Variants of a minibinder against a Pseudomonas DUF6966 domain-containing protein

The binder covers a surface of the Pseudomonas DUF6966 domain-containing protein where a strand and the loop after it lie beside a helical region. The binder is a 63-residue minibinder that faces this surface with its second and third helices and the loop between them. All structures and outcomes described here are computed predictions, not laboratory measurements.

Target sequence: MTFSDTFTSLEFRFSLGNETSTNRRYLSIPVSNGLVDYEEHYAIEDAHFDAWMLEPSAALPMVIRCRRRQMDHALMIAPGANRGASGERGFSVAEIATIMERIAALLRDGHCPSWADGIEAQRARLSHSSDEVRRNILGMYGGMGSICDLVLYSDGVLLRQATDELHELLGWLHEWGSSRCRSGLAPR

Starting binder sequence: GVDEVFKEIKRRLKELGLPLTPIVQKAIKKFRDNYEKFTYKDPEEFIQAVVKRLKEIYEEARQ

The predicted pose of the binder on its target:
Amino acid sequence: MTFSDTFTSLEFRFSLGNETSTNRRYLSIPVSNGLVDYEEHYAIEDAHFDAWMLEPSAALPMVIRCRRRQMDHALMIAPGANRGASGERGFSVAEIATIMERIAALLRDGHCPSWADGIEAQRARLSHSSDEVRRNILGMYGGMGSICDLVLYSDGVLLRQATDELHELLGWLHEWGSSRCRSGLAPR
Amino acid sequence: GVDEVFKEIKRRLKELGLPLTPIVQKAIKKFRDNYEKFTYKDPEEFIQAVVKRLKEIYEEARQ
Repeated sequence: MTFSDTFTSLEFRFSLGNETSTNRRYLSIPVSNGLVDYEEHYAIEDAHFDAWMLEPSAALPMVIRCRRRQMDHALMIAPGANRGASGERGFSVAEIATIMERIAALLRDGHCPSWADGIEAQRARLSHSSDEVRRNILGMYGGMGSICDLVLYSDGVLLRQATDELHELLGWLHEWGSSRCRSGLAPR
Repeated sequence: GVDEVFKEIKRRLKELGLPLTPIVQKAIKKFRDNYEKFTYKDPEEFIQAVVKRLKEIYEEARQ
């Protein structure tokens, strides 16, 4: 197999490309087993490749799932005995800002503008004070009727896929808010 | 650079007879912003994807 990257994001730590012998499209992530650094390549549909070439931040949920070994069925090379990991570090500021942006968009589509405004306000403050943002975000998860209890509707119709996506993103955001002792993340 | 990439995109849209309607112009601005944020190693792959998507956006807006 010969992997040829057409796009790389250092900020989100992934690449898109083409495996030249089969013309299969892929998304790849960097991994390390402590001895070597290498890439794991995941087969993706042409439609996802095209969409993510145009809007690379939209690939971030796929990148996160790959890091968590939730996409092993799409691996183009089976992992060996000393399989590398993406590392134990949490989300970068850029990644969490992207997650917040997508959460706010889903909340607006589900007609929850007050919650969307709250998330957008915290996203705007990330570069200024991430510790304060973490505290404010965690405050949204407490108690009955918190952000994690939301179910999204439009015109009385349950937005099941959007609700499922919202809760996945909220789970990752909660993890970030809870992990503030992990500052100073090492490169890749 | 980016200016040359988007000159080429607009040249291909003109060849296709695709007008620069407000919705198409908004999409071009978005794709330009993304091109500037990230590292595209194959500008031709990006150009082809953008032109294809702009054609779809234009046709959807006409329905």

Each mutant is made from the best design so far, called the baseline, and is compared with it.

When K37R is introduced into the starting design, predicted binding to the target is greatly weakened. Binder Lys37, in helix 2, has no consistent contact with the target, and with arginine in its place the binder cannot be positioned reliably. The edit preserves the positive charge, and the contacts do not explain so large a loss. The starting design remains the baseline.

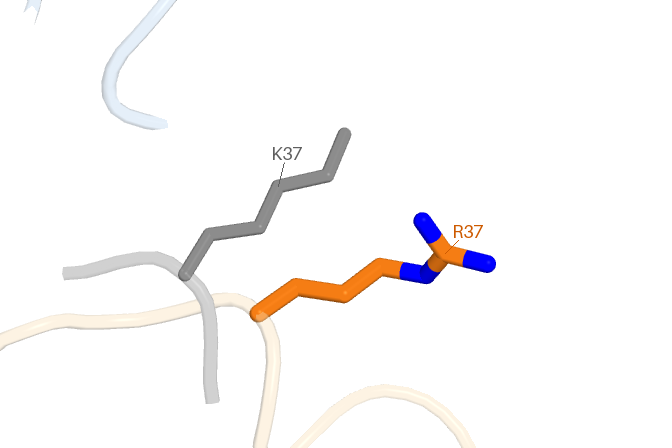
K37R, with the old side chain in gray and the new one in orange; target residues, blue in close-ups, are too distant to be drawn here. These views use one predicted model apiece and draw its polar contacts as dashes; the text goes by what most predictions agree on, which may be fewer bonds.

Predicted binding after E45A is better than that of the baseline. In helix 3, binder Glu45 rests against target Thr6 and forms a salt bridge with target Arg25. Alanine keeps the contact with Thr6 and gives up the ion pair. One interpretation is that holding a carboxylate partly out of water here costs more than the salt bridge returns. E45A is carried forward.

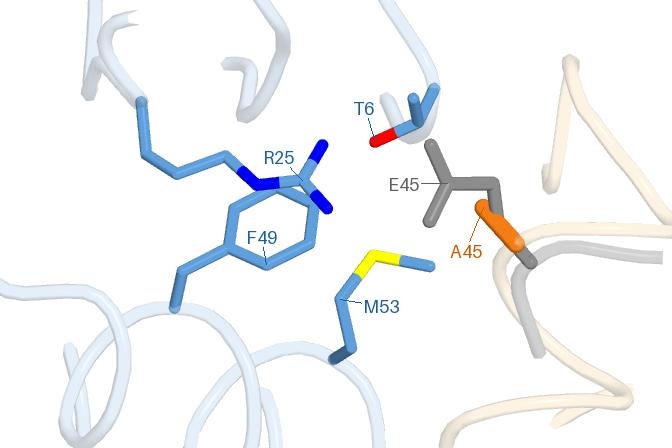
E45A, shown with target Thr6, Arg25, Phe49 and Met53.

For K37R on the Ala45 baseline, the computed result is much weaker binding. Binder Lys37 now grazes target Glu11, whereas the arginine mutant again yields no dependable arrangement of the complex. A nearby acidic residue could in principle suit either basic side chain, so the cause of the loss is unclear. The edit is not kept.

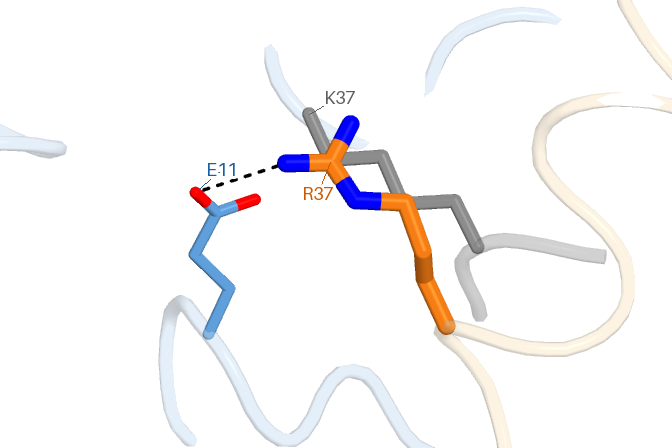
K37R, shown with target Glu11.

V24I likely disfavors complex formation, and by a wide margin. Binder position 24 lies in helix 2, and neither valine nor isoleucine there makes a lasting contact with the target. Any effect is presumably indirect: the extra carbon may disturb the packing that holds the binder's helices in place. The baseline keeps Val24.

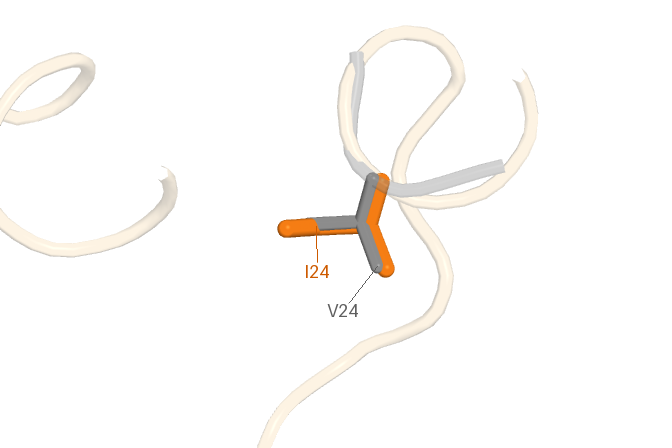
V24I, with the old binder laid onto the new pose and no target residue near enough to be drawn.

When K41Y is introduced into the baseline, modelled binding is sharply weakened. Lys41, in the binder's loop, lies against target Asp5 and Thr6, forms a salt bridge with Asp5, and shares a backbone hydrogen bond with Thr6. Tyrosine preserves the backbone bond and lies along target Thr6, Phe7 and Thr8, but no longer engages Asp5. Aromatic contact along the strand seems to be a poor substitute for an interaction with that residue. Lys41 is retained.

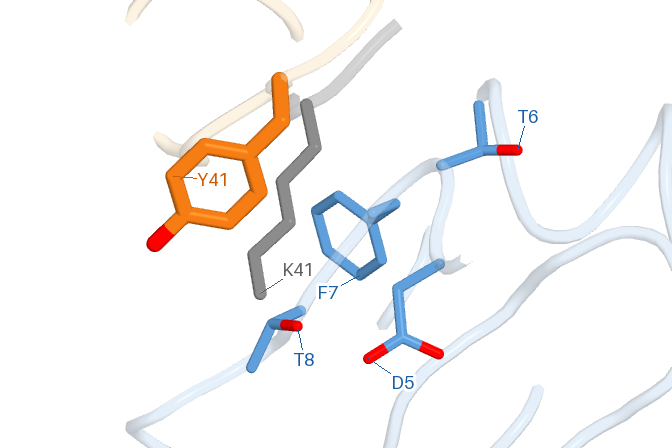
K41Y, shown with target Asp5, Thr6, Phe7 and Thr8.

Predicted binding after the paired edits A45L and V50A is far better than that of the baseline. Both lie in binder helix 3. Leu45 contacts target Thr6, as alanine does, while shortening Val50 to alanine leaves only a marginal contact with target Leu54. Elsewhere, binder Phe46 gains contact with target Met53 and binder Ala49 with target Asp50, and binder Lys41 loses its salt bridge to target Asp5. A larger side chain at one position and a smaller one at the other may let helix 3 settle more favorably against the target, although the share of each edit cannot be separated. Both are carried forward.

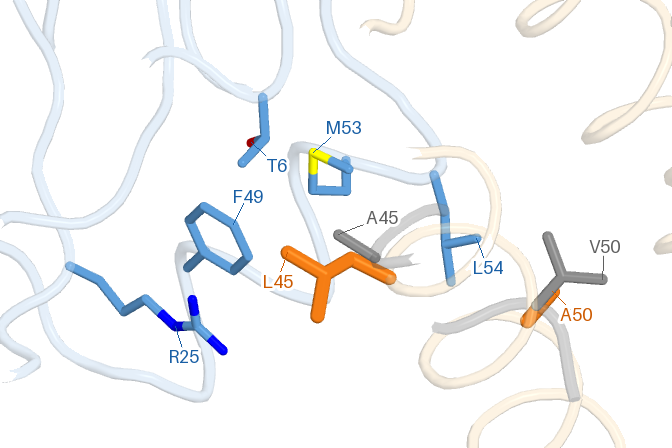
A45L and V50A, shown with target Thr6, Arg25, Phe49, Met53 and Leu54.

The computed effect of F46N is much weaker binding. Binder Phe46, in helix 3, presses its ring against target Met53 and Leu54, and with asparagine there the binder has no reliable placement. A small polar amide is probably unable to cover these nonpolar side chains, and the ring may also support the binder's own core. The baseline keeps Phe46.

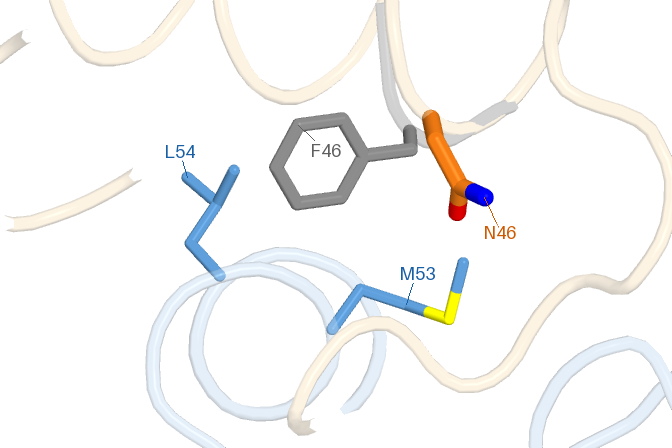
F46N laid onto the earlier design's pose, with target Met53 and Leu54.

Together, K41Y and A50E are likely to disfavor complex formation strongly. In the baseline, binder Lys41 contacts target Asp5 and Thr6, and binder Ala50 only brushes target Leu54. The mutant's complex is too uncertain for contacts to be assigned. K41Y alone is unfavorable on an earlier baseline and may be enough to explain the result. A charge beside Leu54 could add a penalty, but A50E is not tested alone. Neither edit is kept.

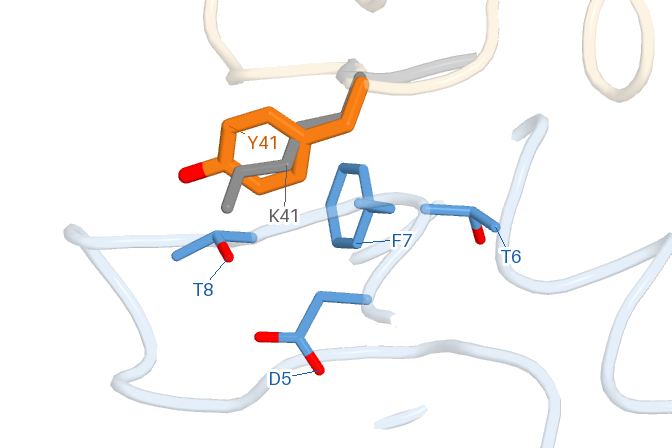
K41Y, shown with target residues Asp5, Thr6, Phe7 and Thr8.

When K30L is introduced, binding is predicted to be far weaker than in the baseline. Binder Lys30 extends from helix 2 to lie against target Glu55 and form a salt bridge with it. The leucine mutant has no well-defined binding position. Leucine cannot pair with a carboxylate, which suggests that this charge pair helps to locate helix 2 on the target. Lys30 stays.

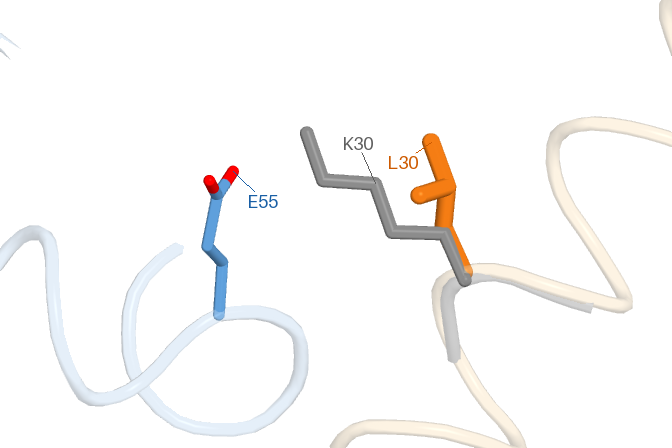
K30L laid onto the earlier design's pose, with target Glu55.

Modelled binding after F38I is much worse than that of the baseline. Phe38, in the binder's loop, sits among target Phe7, Ser9, Phe12 and Pro56, bridging the strand and the helical region. Isoleucine keeps these contacts except for Phe12. Binder Lys41, Asp42 and Leu45 also stop packing against target Thr6, while Leu45 picks up target Met53. The shorter, branched side chain appears to fill the site poorly and shift the neighboring interface, so hydrophobicity alone is probably insufficient. Phe38 is retained.

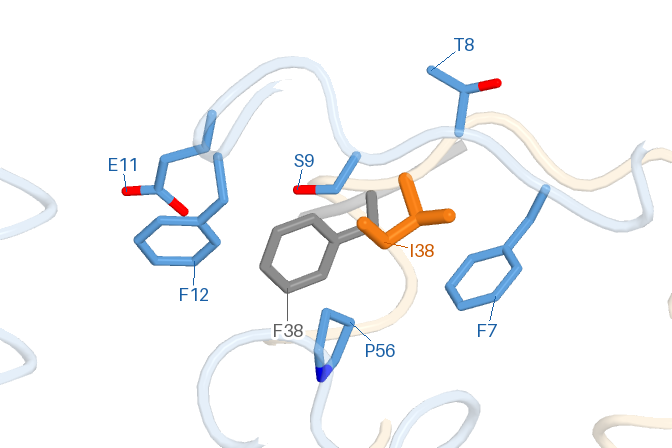
F38I, shown with target Phe7, Thr8, Ser9, Glu11, Phe12 and Pro56.

For K41N, computed binding is essentially unaltered. Binder Asn41 keeps both the backbone hydrogen bond and the packing with target Thr6, and replaces the lysine's contact with target Asp5 by a hydrogen bond to that residue's backbone. Binder Leu45 also gains contact with target Phe49. A positive charge thus seems dispensable at position 41 on this baseline. Lysine and asparagine both engage Asp5 and tyrosine does not, which may account for their ranking. With no clear gain, the baseline keeps Lys41.

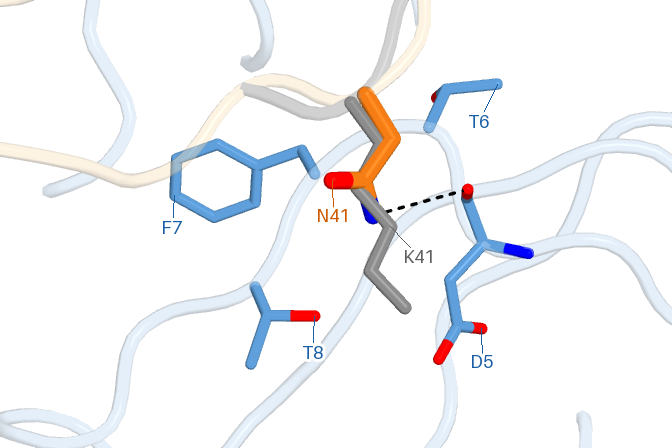
K41N, shown with target Asp5, Thr6, Phe7 and Thr8.

On the baseline carrying Leu45 and Ala50, K37R likely favors complex formation. Binder Lys37 now forms a salt bridge with target Glu11, and arginine preserves it. The same edit ranks far worse on the earlier baselines, where the lysine has little or no contact with the target. Arginine's broad guanidinium group may be an advantage only once the binder sits so that this ion pair can form, though the contacts do not establish this. The value of an edit evidently depends on the rest of the sequence. K37R is carried forward.

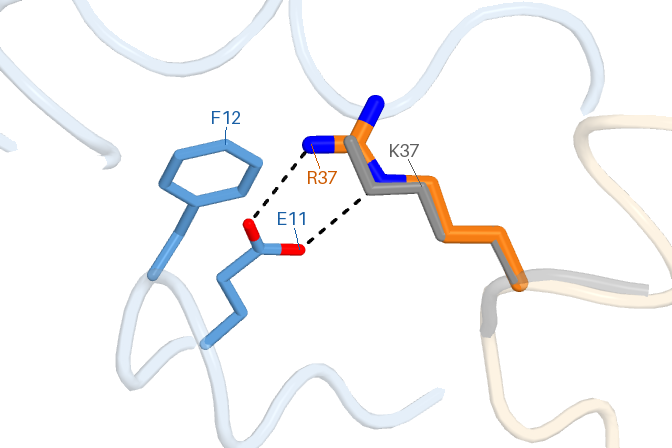
K37R, shown with target Glu11 and Phe12.

When N34L is introduced into the baseline, expected binding is greatly weakened. Binder Asn34, in helix 2, hydrogen bonds to the backbone of target Leu54 and touches target Pro56. Leucine contacts both residues, but its side chain cannot form the hydrogen bond. The salt bridge from binder Lys30 to target Glu55 is lost as well, as are the contacts of binder Phe38 with target Phe12 and binder Phe46 with target Met53. These scattered losses suggest that a directional hydrogen bond helps to align the wider interface. Asn34 stays.

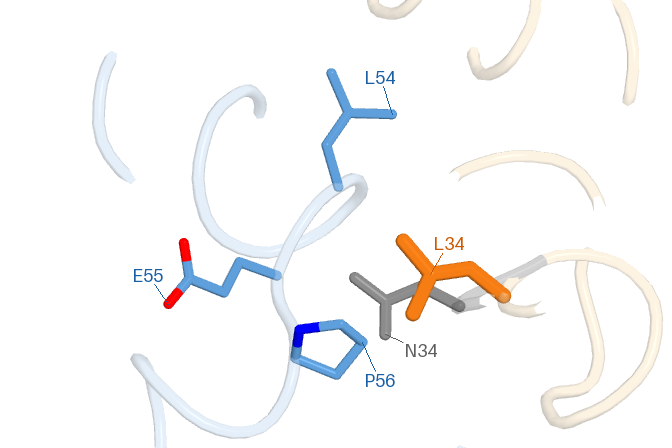
N34L, shown with target Leu54, Glu55 and Pro56.

Predicted binding after A49I is better than that of the baseline. Binder Ala49, in helix 3, contacts target Asp50 and Leu54, and isoleucine extends this reach to target Phe49 and Met53. Binder Thr39 and Lys41 gain packing against target Thr8, while binder Phe46 gives up its contact with Met53. The larger aliphatic side chain probably covers nonpolar target surface that alanine is too short to reach. A49I is carried forward.

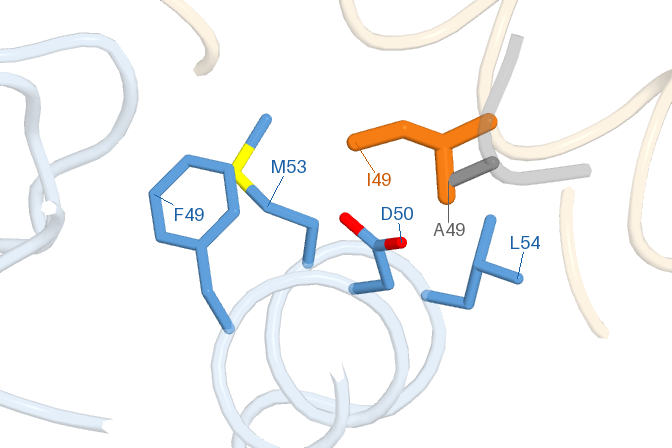
A49I, shown with target Phe49, Asp50, Met53 and Leu54.

The computed result for F31P is binding about equal to that of the baseline. Binder Phe31, in helix 2, leans on target Leu54, which proline scarcely reaches. The ring may be dispensable because binder Phe46, Ile49 and Arg53 also cover Leu54. Proline usually destabilizes a helix, however, so this predicted tolerance should not be generalized. The baseline keeps Phe31.

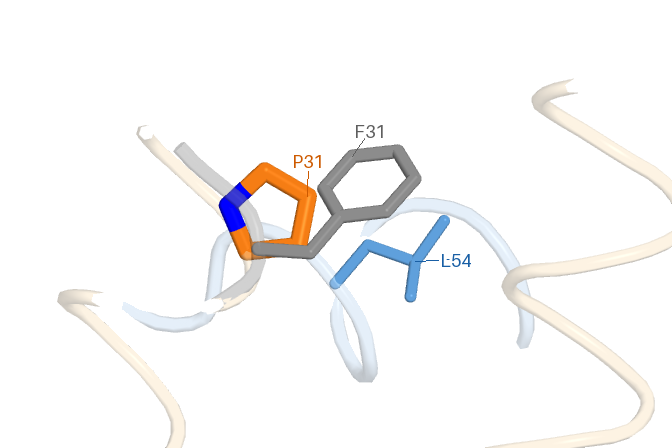
F31P, shown with target Leu54.

The combination of R37Y and L45R likely disfavors complex formation to a large degree. In the baseline, binder Arg37 pairs with target Glu11 and lies against target Phe12, while binder Leu45 contacts target Thr6 and Phe49. No trustworthy complex is obtained for the mutant. Tyrosine removes the charge that complements Glu11, and arginine brings a charge to a largely nonpolar site, so either edit or both may be responsible. Neither is kept.

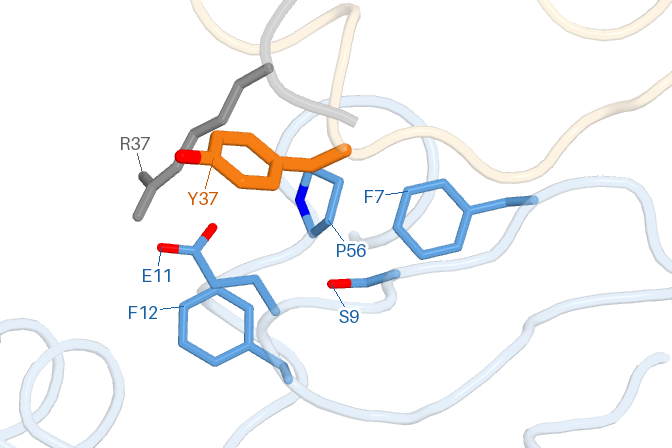
R37Y laid onto the earlier design's pose, with target Phe7, Ser9, Glu11, Phe12 and Pro56.

The best design overall is the A49I mutant, which differs from the start by K37R, E45L, A49I and V50A. It is predicted to bind far better than the starting design, and its interface is modelled with confidence.

Final binder sequence: GVDEVFKEIKRRLKELGLPLTPIVQKAIKKFRDNYERFTYKDPELFIQIAVKRLKEIYEEARQ

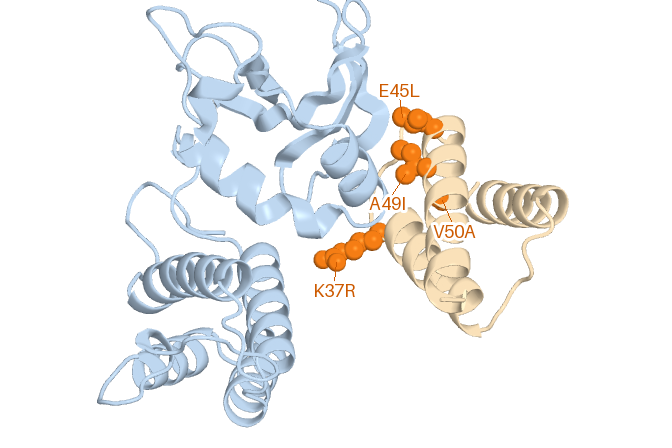
The whole final complex, with the target in pale blue, the binder in pale orange and the side chains that differ from the start as orange spheres.

The predictions favor a binder that pairs with the target's strand and covers the nonpolar surface beside it. The backbone of binder Thr39 hydrogen bonds to that of target Thr8, and the backbones of binder Lys41 and Asp42 to that of target Thr6. Binder Tyr40, which is not varied, links target Phe7 and Met53. An aromatic ring is favored at binder position 38, among target Phe7, Phe12 and Pro56. Along binder helix 3, the favored set is Leu45, Phe46 and Ile49, which together cover target Phe49, Met53 and Leu54, with a small residue at position 50 supported only in combination with Leu45.

Around this center, the predictions favor specific polar partners on the binder: lysine at 30 for target Glu55, asparagine at 34 for the backbone of target Leu54, and lysine or asparagine at 41 for target Asp5. Arginine at binder position 37 is favored only where that position already pairs with target Glu11, and the ring at binder position 31 appears to matter little. In the binder, the predictions argue against a small polar residue at 46, leucine at 30 or 34, isoleucine at 24 or 38, tyrosine at 41 and, with less certainty, a charge of either sign at 45.